Side-chain swaps in a minibinder against a C2H2-type domain-containing protein

The target is a C2H2-type domain-containing protein, with this sequence: MPWDCGIDGCGETFDDVEPAIIHQATEHERRECKVCGTIVPDGYLSIRHVFTEHSRAEYVRAYSASSEDVREREDLLEEIGSVANMEQIATELKR

The starting minibinder has this sequence: NLLEKLRDEKQEKALEKLSRKALKKEYGDAKVVNIMIFPSYDGKSFEIVIFYKRKGDNRQISLWVPKGSNSVDLSKVPEEVLN

In silico complex, binder last:
């Protein structure tokens, strides 16, 4: 199943998740986390930062999120977390 | 692992039922939209987030409970209006 980049209407597709995350981190502007102000890569890594560093209630408040938004983000993190080689991604982003 | 995931799912379902009852006790006029339960990253607790409508607003109420908790008490937890 191909992975799509949805940042700012990009629409670029990838056969594997790691290139998609690396694309998001390197080809799109970084984002400020609305909960803590940390500047993070956009896309999956931004979502992962928010959901690993903050409570779901904090995410809801800061992002004006619905419960459906929380569910979608949790599902995405679970899906990608089950398949992604995070060490490979970290290595590629150090370059 | 599978055993830890099954234990979490069982506790989450139990906490959902307790949360629904606790919300009704505290705010009988509330209409539940969703109840979401998330294990903490240290694995010792759950965050409960209740989404509901009351008095014309979308609201949330949230609290942390230790794993293994068999009760939910909302009496000292503030509501938050979301709009």
């Amino acid at each position: 199943m191909p992975w799509d980049c949805g940042i700012d209407g990009c629409g670029e597709t990838f056969d594997d998740v790691e290139p998609a995350i690396i694309h998001q981190a390197t080809e799109h502007e970084r984002r400020e986390c609305k909960v803590c102000g940390t500047i993070v890569p956009d896309g999956y890594l931004s979502i992962r930062h928010v959901f690993t560093e903050h409570s779901r209630a904090e995410y809801v408040r800061a992002y004006s999120a619905s419960s459906e938004d929380v569910r979608e983000r949790e599902d995405l993190l679970e899906e990608i977390g089950s398949v992604a080689n995070m060490e490979q991604i970290a290595t590629e982003l150090k370059r | 692992n599978l055993l830890e995931k099954l234990r979490d799912e069982k506790q989450e379902k139990a906490l959902e039922k307790l949360s629904r009852k606790a919300l009704k006790k505290e705010y009988g006029d509330a209409k539940v939209v969703n109840i979401m339960i998330f294990p903490s990253y240290d694995g010792k607790s759950f965050e409960i987030v209740i989404f509901y409508k009351r008095k014309g607003d979308n609201r949330q109420i949230s609290l942390w409970v230790p794993k293994g908790s068999n009760s939910v008490d909302l009496s000292k937890v503030p509501e938050e209006v979301l709009n």

All structures and effects on binding here are computed predictions that only experiments could confirm.

Would I37A/V49L make the binder better? On the binder's first two strands, Ile37 has no steady target contact and Val49 only grazes the target's Arg56 and Ala57. Probably, yes, and both swaps are carried forward in the running best. Leu49 packs against those two target residues, and the backbone of Ala37 hydrogen-bonds to target Arg71. The pose shifts: binder Glu12 gains a salt bridge to Arg71, binder Met36 trades target Val70 and Arg71 for Val60 and Ser66, and binder Asn34 leaves target Ser67. Leucine's longer reach may help, but neither swap can take sole credit.

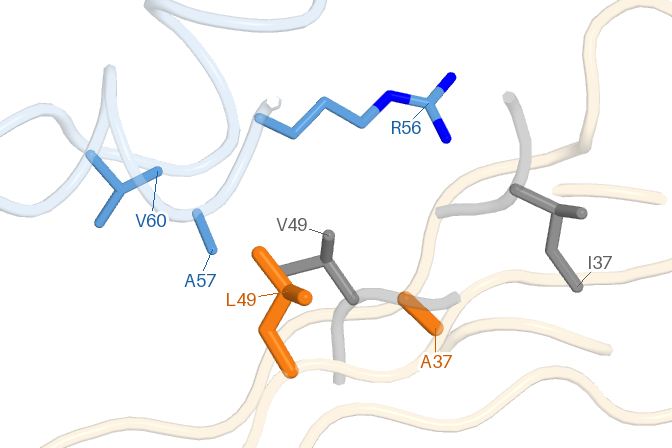
I37A/V49L, with old side chains in gray, new ones in orange, and target Arg56, Ala57 and Val60 in blue. Each close-up shows one of several predicted models, with close polar atoms joined by dashes; only those that persist from model to model count as bonds in the text.

What impact does L49A have on binding strength? Binder Leu49 rests against target Arg56 and Ala57. Predicted binding strength decreases sharply, so leucine stays. The variant has no reliable placement on the target, probably because a lone methyl group cannot reach the surface that leucine covers.

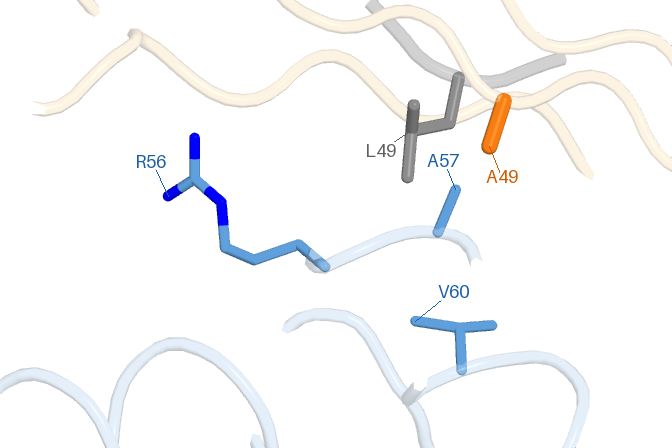
L49A beside target Arg56, Ala57 and Val60.

Does the E80Y variant bind less or more avidly than the running best? Glu80, in a binder loop, has no lasting target contact at this step. Less avidly, by prediction, and the swap is dropped. Tyr80 makes no steady contact either, so the contacts do not explain the decline.

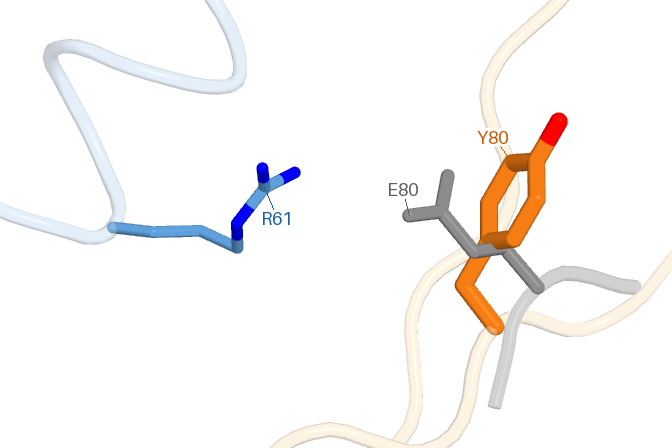
E80Y near target Arg61.

Which direction does affinity move with M36L/F51V? Met36, on the binder's first strand, touches target Val60, Ser66 and Ser67, while Phe51, on the second, touches target Val60 and Arg61. Predicted affinity moves steeply downward, and neither swap is kept. No convincing complex emerges. Both new residues are hydrophobic, which suggests that size and shape matter too, though this step cannot separate their effects.

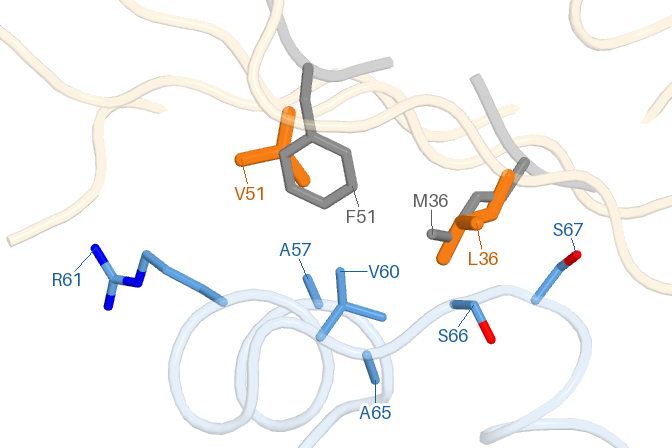
M36L/F51V among target residues including Val60, Arg61, Ser66 and Ser67.

Would A37L improve the binder? Binder Ala37 meets the target through a backbone hydrogen bond to Arg71. Probably not; it looks far worse, and alanine stays. The backbone bond survives and binder Glu80 gains a salt bridge to target Arg61, but binder Phe51 comes off that arginine and binder Tyr41 loses its hydrogen bond to target Glu74. A bulky side chain here may disturb how the strand sits without adding any contact of its own.

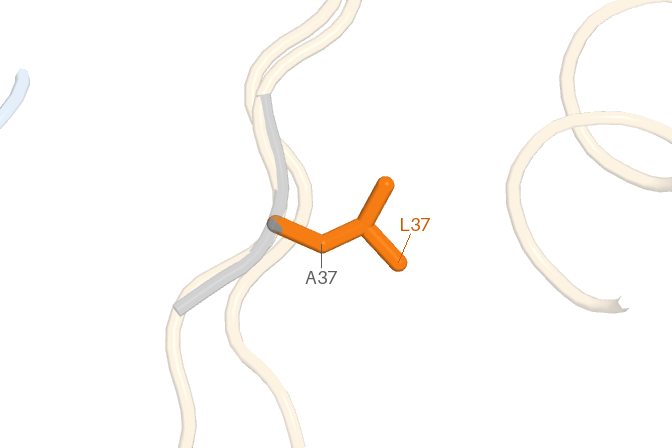
A37L, with no target residue close enough to be drawn.

How does F38Q affect binding strength? Phe38, on the binder's first strand, nestles among target Arg56, Ser67, Val70 and Arg71. Computed binding strength falls greatly, so Phe38 is retained. The variant cannot be positioned with confidence. A flat, nonpolar ring suits valine and the hydrocarbon stems of arginines, and flexible, polar glutamine is probably a poor substitute.

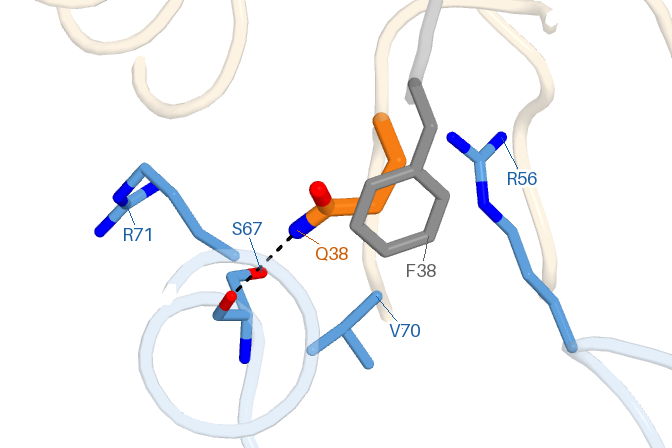
F38Q amid target Arg56, Ser67, Val70 and Arg71.

Is the target bound less or more avidly after F51Q? The ring of binder Phe51 lies against target Val60 and Arg61. Much less avidly, the prediction says, and the running best stands. No dependable bound arrangement is found. An amide likely offers too little nonpolar surface to cover Val60, and it is costly to bury without hydrogen-bond partners.

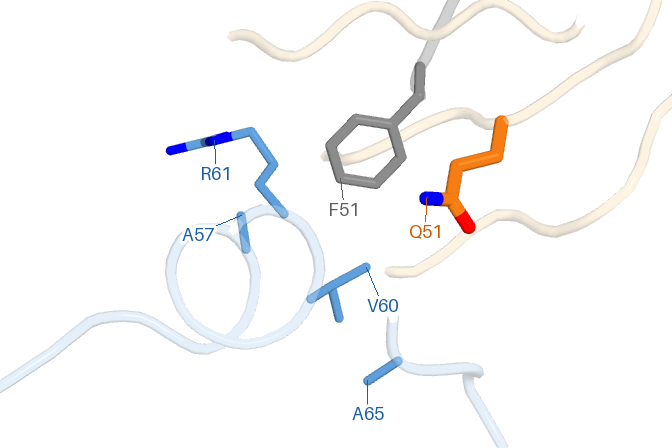
F51Q facing target Ala57, Val60, Arg61 and Ala65.

Which way does affinity go with F38E/F51T? Binder Phe38 contacts target Arg56, Ser67, Val70 and Arg71, and binder Phe51 contacts target Val60 and Arg61. Modelled affinity goes far downward, and the pair is discarded. The way this variant would sit is unresolved. Glutamate could in principle pair with a nearby arginine, but any such attraction appears too little to make up for two lost rings.

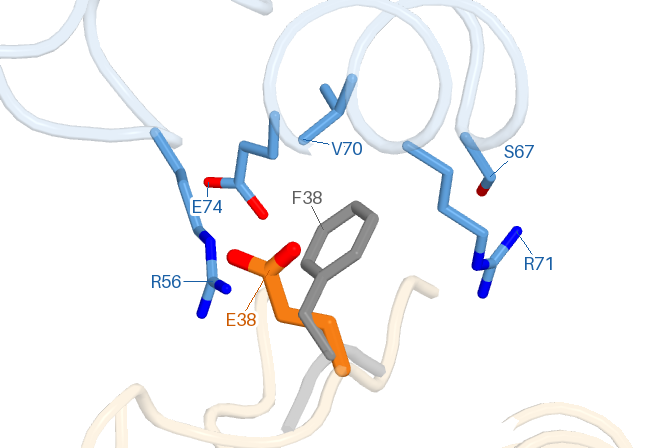
F38E, with the variant laid onto the earlier design's pose, near target Arg56, Ser67, Val70, Arg71 and Glu74.

Would F51A/L82F make a better binder? Binder Phe51 covers target Val60 and Arg61, and Leu82, in the binder's closing loop, also leans on Arg61. Probably not; it looks much worse and is set aside. Phe82 still touches Arg61, but Ala51 has no steady contact, and binder Tyr41 loses its bond to target Glu74. The binder's Leu2 and Leu3 now reach target Glu78 and Glu74, while its Glu4 sits near the like-charged target Asp75. A ring in the loop seemingly cannot replace one on the strand, although neither swap is isolated.

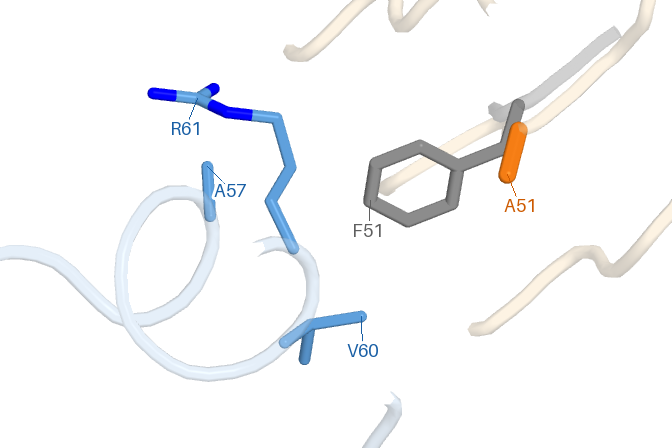
F51A opposite target Ala57, Val60 and Arg61.

What does L82T do to binding strength? Binder Leu82 lies against target Arg61. Predicted binding strength increases, and Thr82 joins the running best. Threonine touches the same arginine, so the contacts do not account for the gain. A smaller, more polar residue may simply suit a chain end next to a charged group.

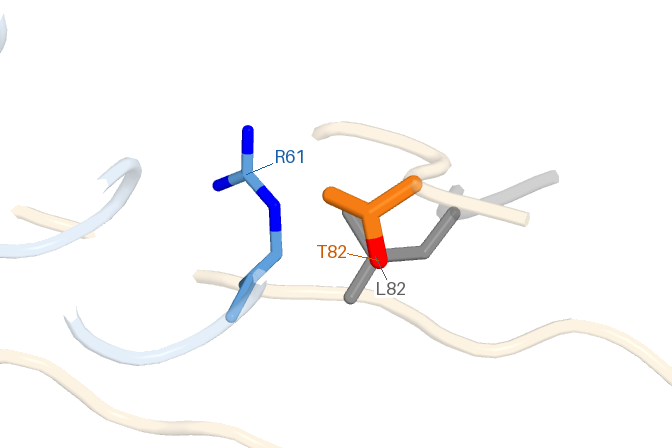
L82T next to target Arg61.

Does the E80K variant hold the target less or more avidly than the running best? Binder Glu80 has no regular partner on the target. About equally avidly, as computed, so glutamate remains. Lys80 brings a positive charge close to target Arg61 at no evident cost, perhaps because water screens the repulsion at this loop.

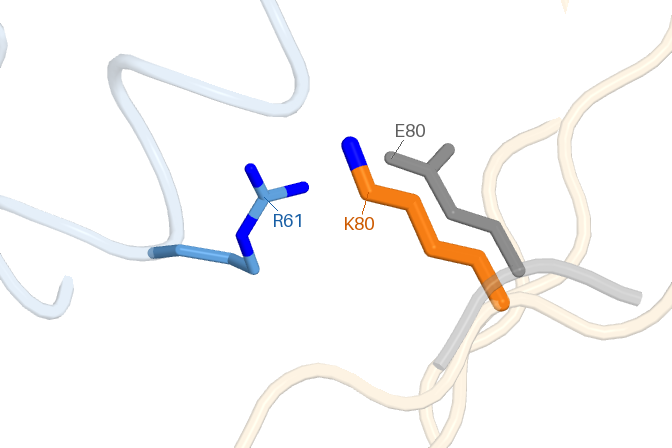
E80K alongside target Arg61.

Where does affinity move with E12D? Glu12, in the binder's first helix, forms a salt bridge with target Arg71. Downward, in the prediction, and Glu12 is kept. Asp12 still makes the bridge, but binder Tyr41 loses both its packing against target Arg56 and its hydrogen bond to target Glu74. Holding the bridge with a side chain one carbon shorter may pull the binder out of position elsewhere.

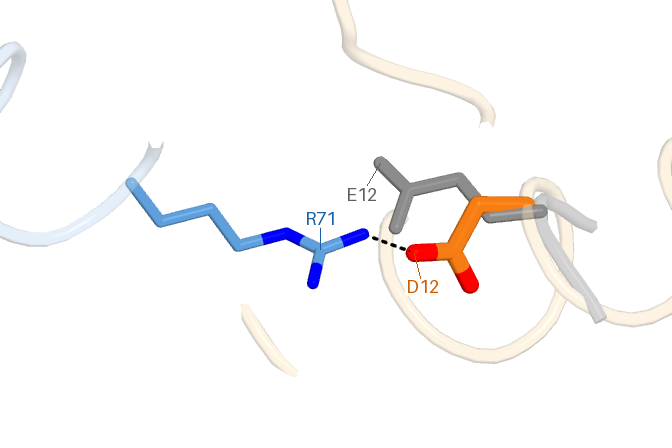
E12D with target Arg71.

Would the binder benefit from F38W/Q60E? Binder Phe38 sits among target Arg56, Ser67, Val70 and Arg71, and Gln60, on the binder's third strand, hydrogen-bonds to target Arg61. Probably not; it looks far worse, and neither swap goes forward. Trp38 keeps the same neighbours and Glu60 forms a salt bridge with Arg61, but binder Phe51 loses touch with that arginine. The larger ring may fit poorly, though this step alone cannot assign the blame.

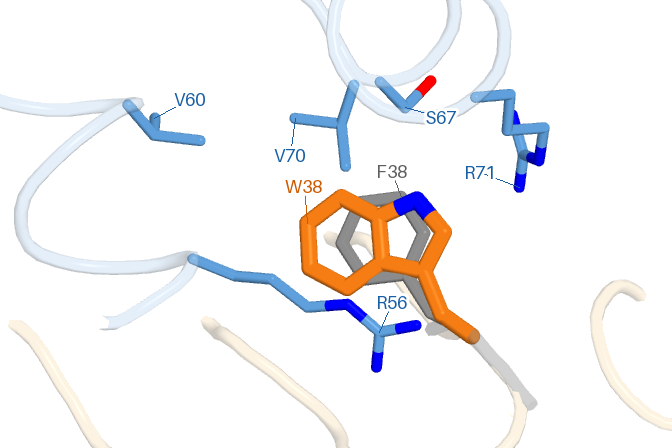
F38W among target Arg56, Val60, Ser67, Val70 and Arg71.

What is the impact of F51Y on binding strength? In the running best, binder Phe51 presses against target Ala57, Val60 and Arg61. Binding strength is expected to drop steeply, so phenylalanine stays. Tyr51 hydrogen-bonds to the backbone of Ala57 but packs only against Val60, and binder Gln60 loses its bond to Arg61. Accommodating the hydroxyl probably displaces the ring, costing more than the new bond returns.

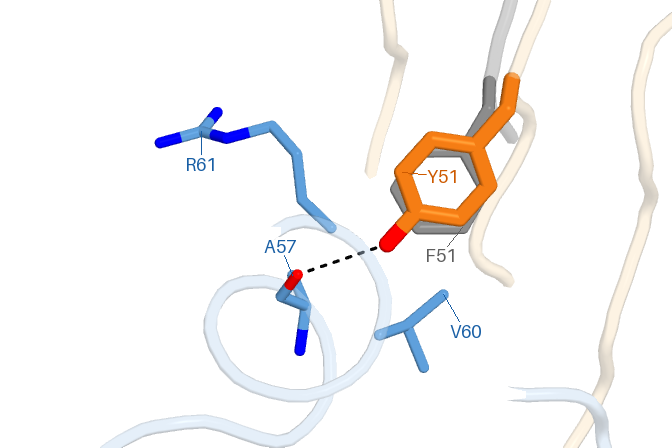
F51Y against target Ala57, Val60 and Arg61.

Is binding less or more avid with A37V/Q60E? The backbone of binder Ala37 hydrogen-bonds to target Arg71, and binder Gln60 hydrogen-bonds to target Arg61. It is predicted to be about equally avid, leaving the running best unchanged. Val37 keeps the backbone bond, Glu60 makes a salt bridge to Arg61, and binder Phe51 again leaves that arginine, so gain and loss may cancel. Since Q60E is tolerated here, tryptophan becomes the likelier cause of the fall with F38W/Q60E.

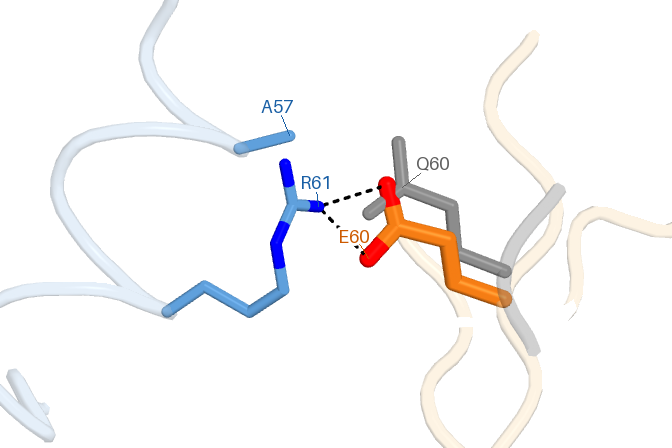
Q60E near target Ala57 and Arg61.

In which direction does M36N/Y41W take affinity? Binder Met36 lies across target Val60, Ser66 and Ser67, while Tyr41, in a binder loop, rests on target Arg56 and hydrogen-bonds to target Glu74. Computed affinity heads far downward, and both swaps are dropped. No trustworthy bound structure results. Asparagine is shorter and more polar than methionine, and tryptophan lacks tyrosine's hydroxyl, so either or both could be responsible.

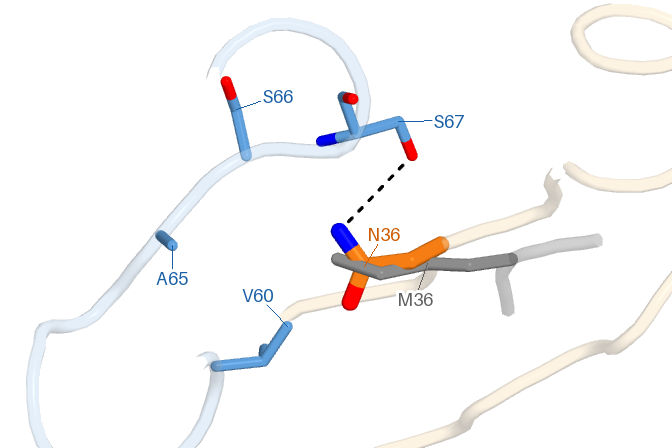
M36N beside target Val60, Ala65, Ser66 and Ser67.

Would F51V on its own make the binder better? Binder Phe51 spans target Ala57, Val60 and Arg61. Probably not; it looks much worse, and Phe51 remains. The binder finds no well-defined seat, presumably because valine is too short to cover this patch. This swap is enough to account for the M36L/F51V result, which leaves the effect of M36L unknown.

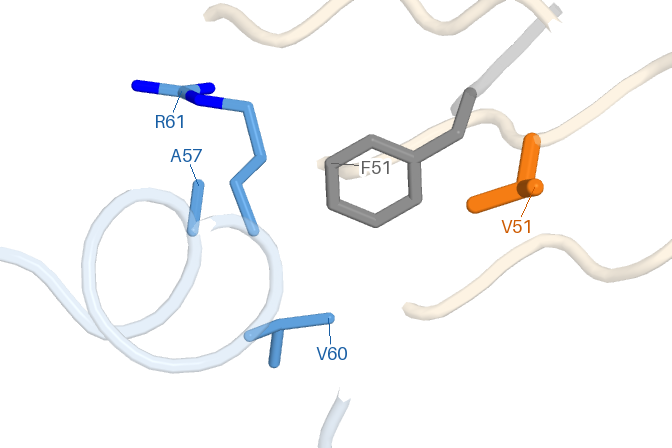
F51V facing target Ala57, Val60 and Arg61.

How does binding strength respond to S62V? Ser62, on the binder's third strand, only brushes target Ala57. Predicted binding strength increases, and the swap enters the running best. Val62 touches Ala57 just as lightly, so the contacts leave the gain unexplained. Valine's preference for strands may steady the sheet that presents binder Leu49 and Phe51.

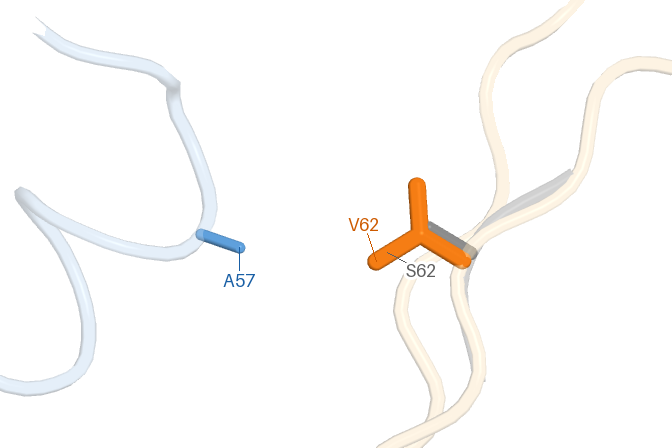
S62V near target Ala57.

The best design overall carries I37A/V49L/S62V/L82T. It is predicted to be far better than the start, and its interface is modelled with confidence.

Its sequence is: NLLEKLRDEKQEKALEKLSRKALKKEYGDAKVVNIMAFPSYDGKSFEILIFYKRKGDNRQIVLWVPKGSNSVDLSKVPEEVTN

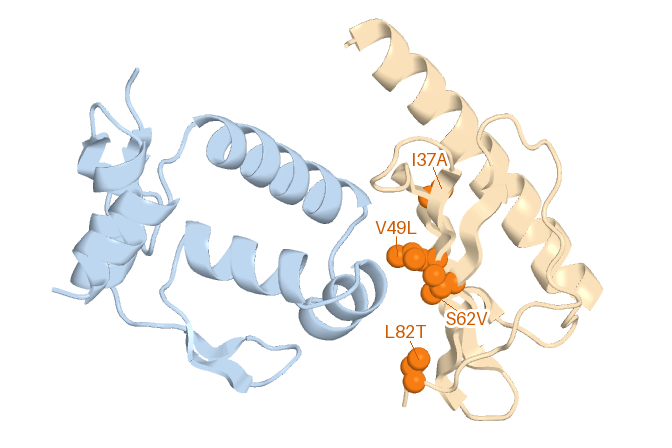
The whole final complex, with the target in pale blue, the binder in pale orange, and side chains that differ from the start as orange spheres.

For this target, the predictions favor a binder sheet that lays closely fitted nonpolar side chains against the target's helices. Phenylalanine is preferred at binder position 38, among target Arg56, Ser67, Val70 and Arg71, and at 51, over target Ala57, Val60 and Arg61. Leucine at 49 reaches target Arg56 and Ala57. Methionine at 36 covers target Val60, Ser66 and Ser67, though it is never varied alone.

Around this core, the favored design gives the target's charges polar partners: binder Lys5 pairs with target Asp75, binder Glu12 with Arg71, binder Glu47 with Arg56, binder Tyr41 with Arg56 and Glu74, and binder Gln60 with Arg61. The predictions also favor a small residue at binder position 37, valine at 62 and threonine at 82. They argue against trimming Leu49 or Glu12, putting leucine at 37 or tyrosine at 80, and replacing either phenylalanine with something smaller or more polar, even when that brings a new hydrogen bond.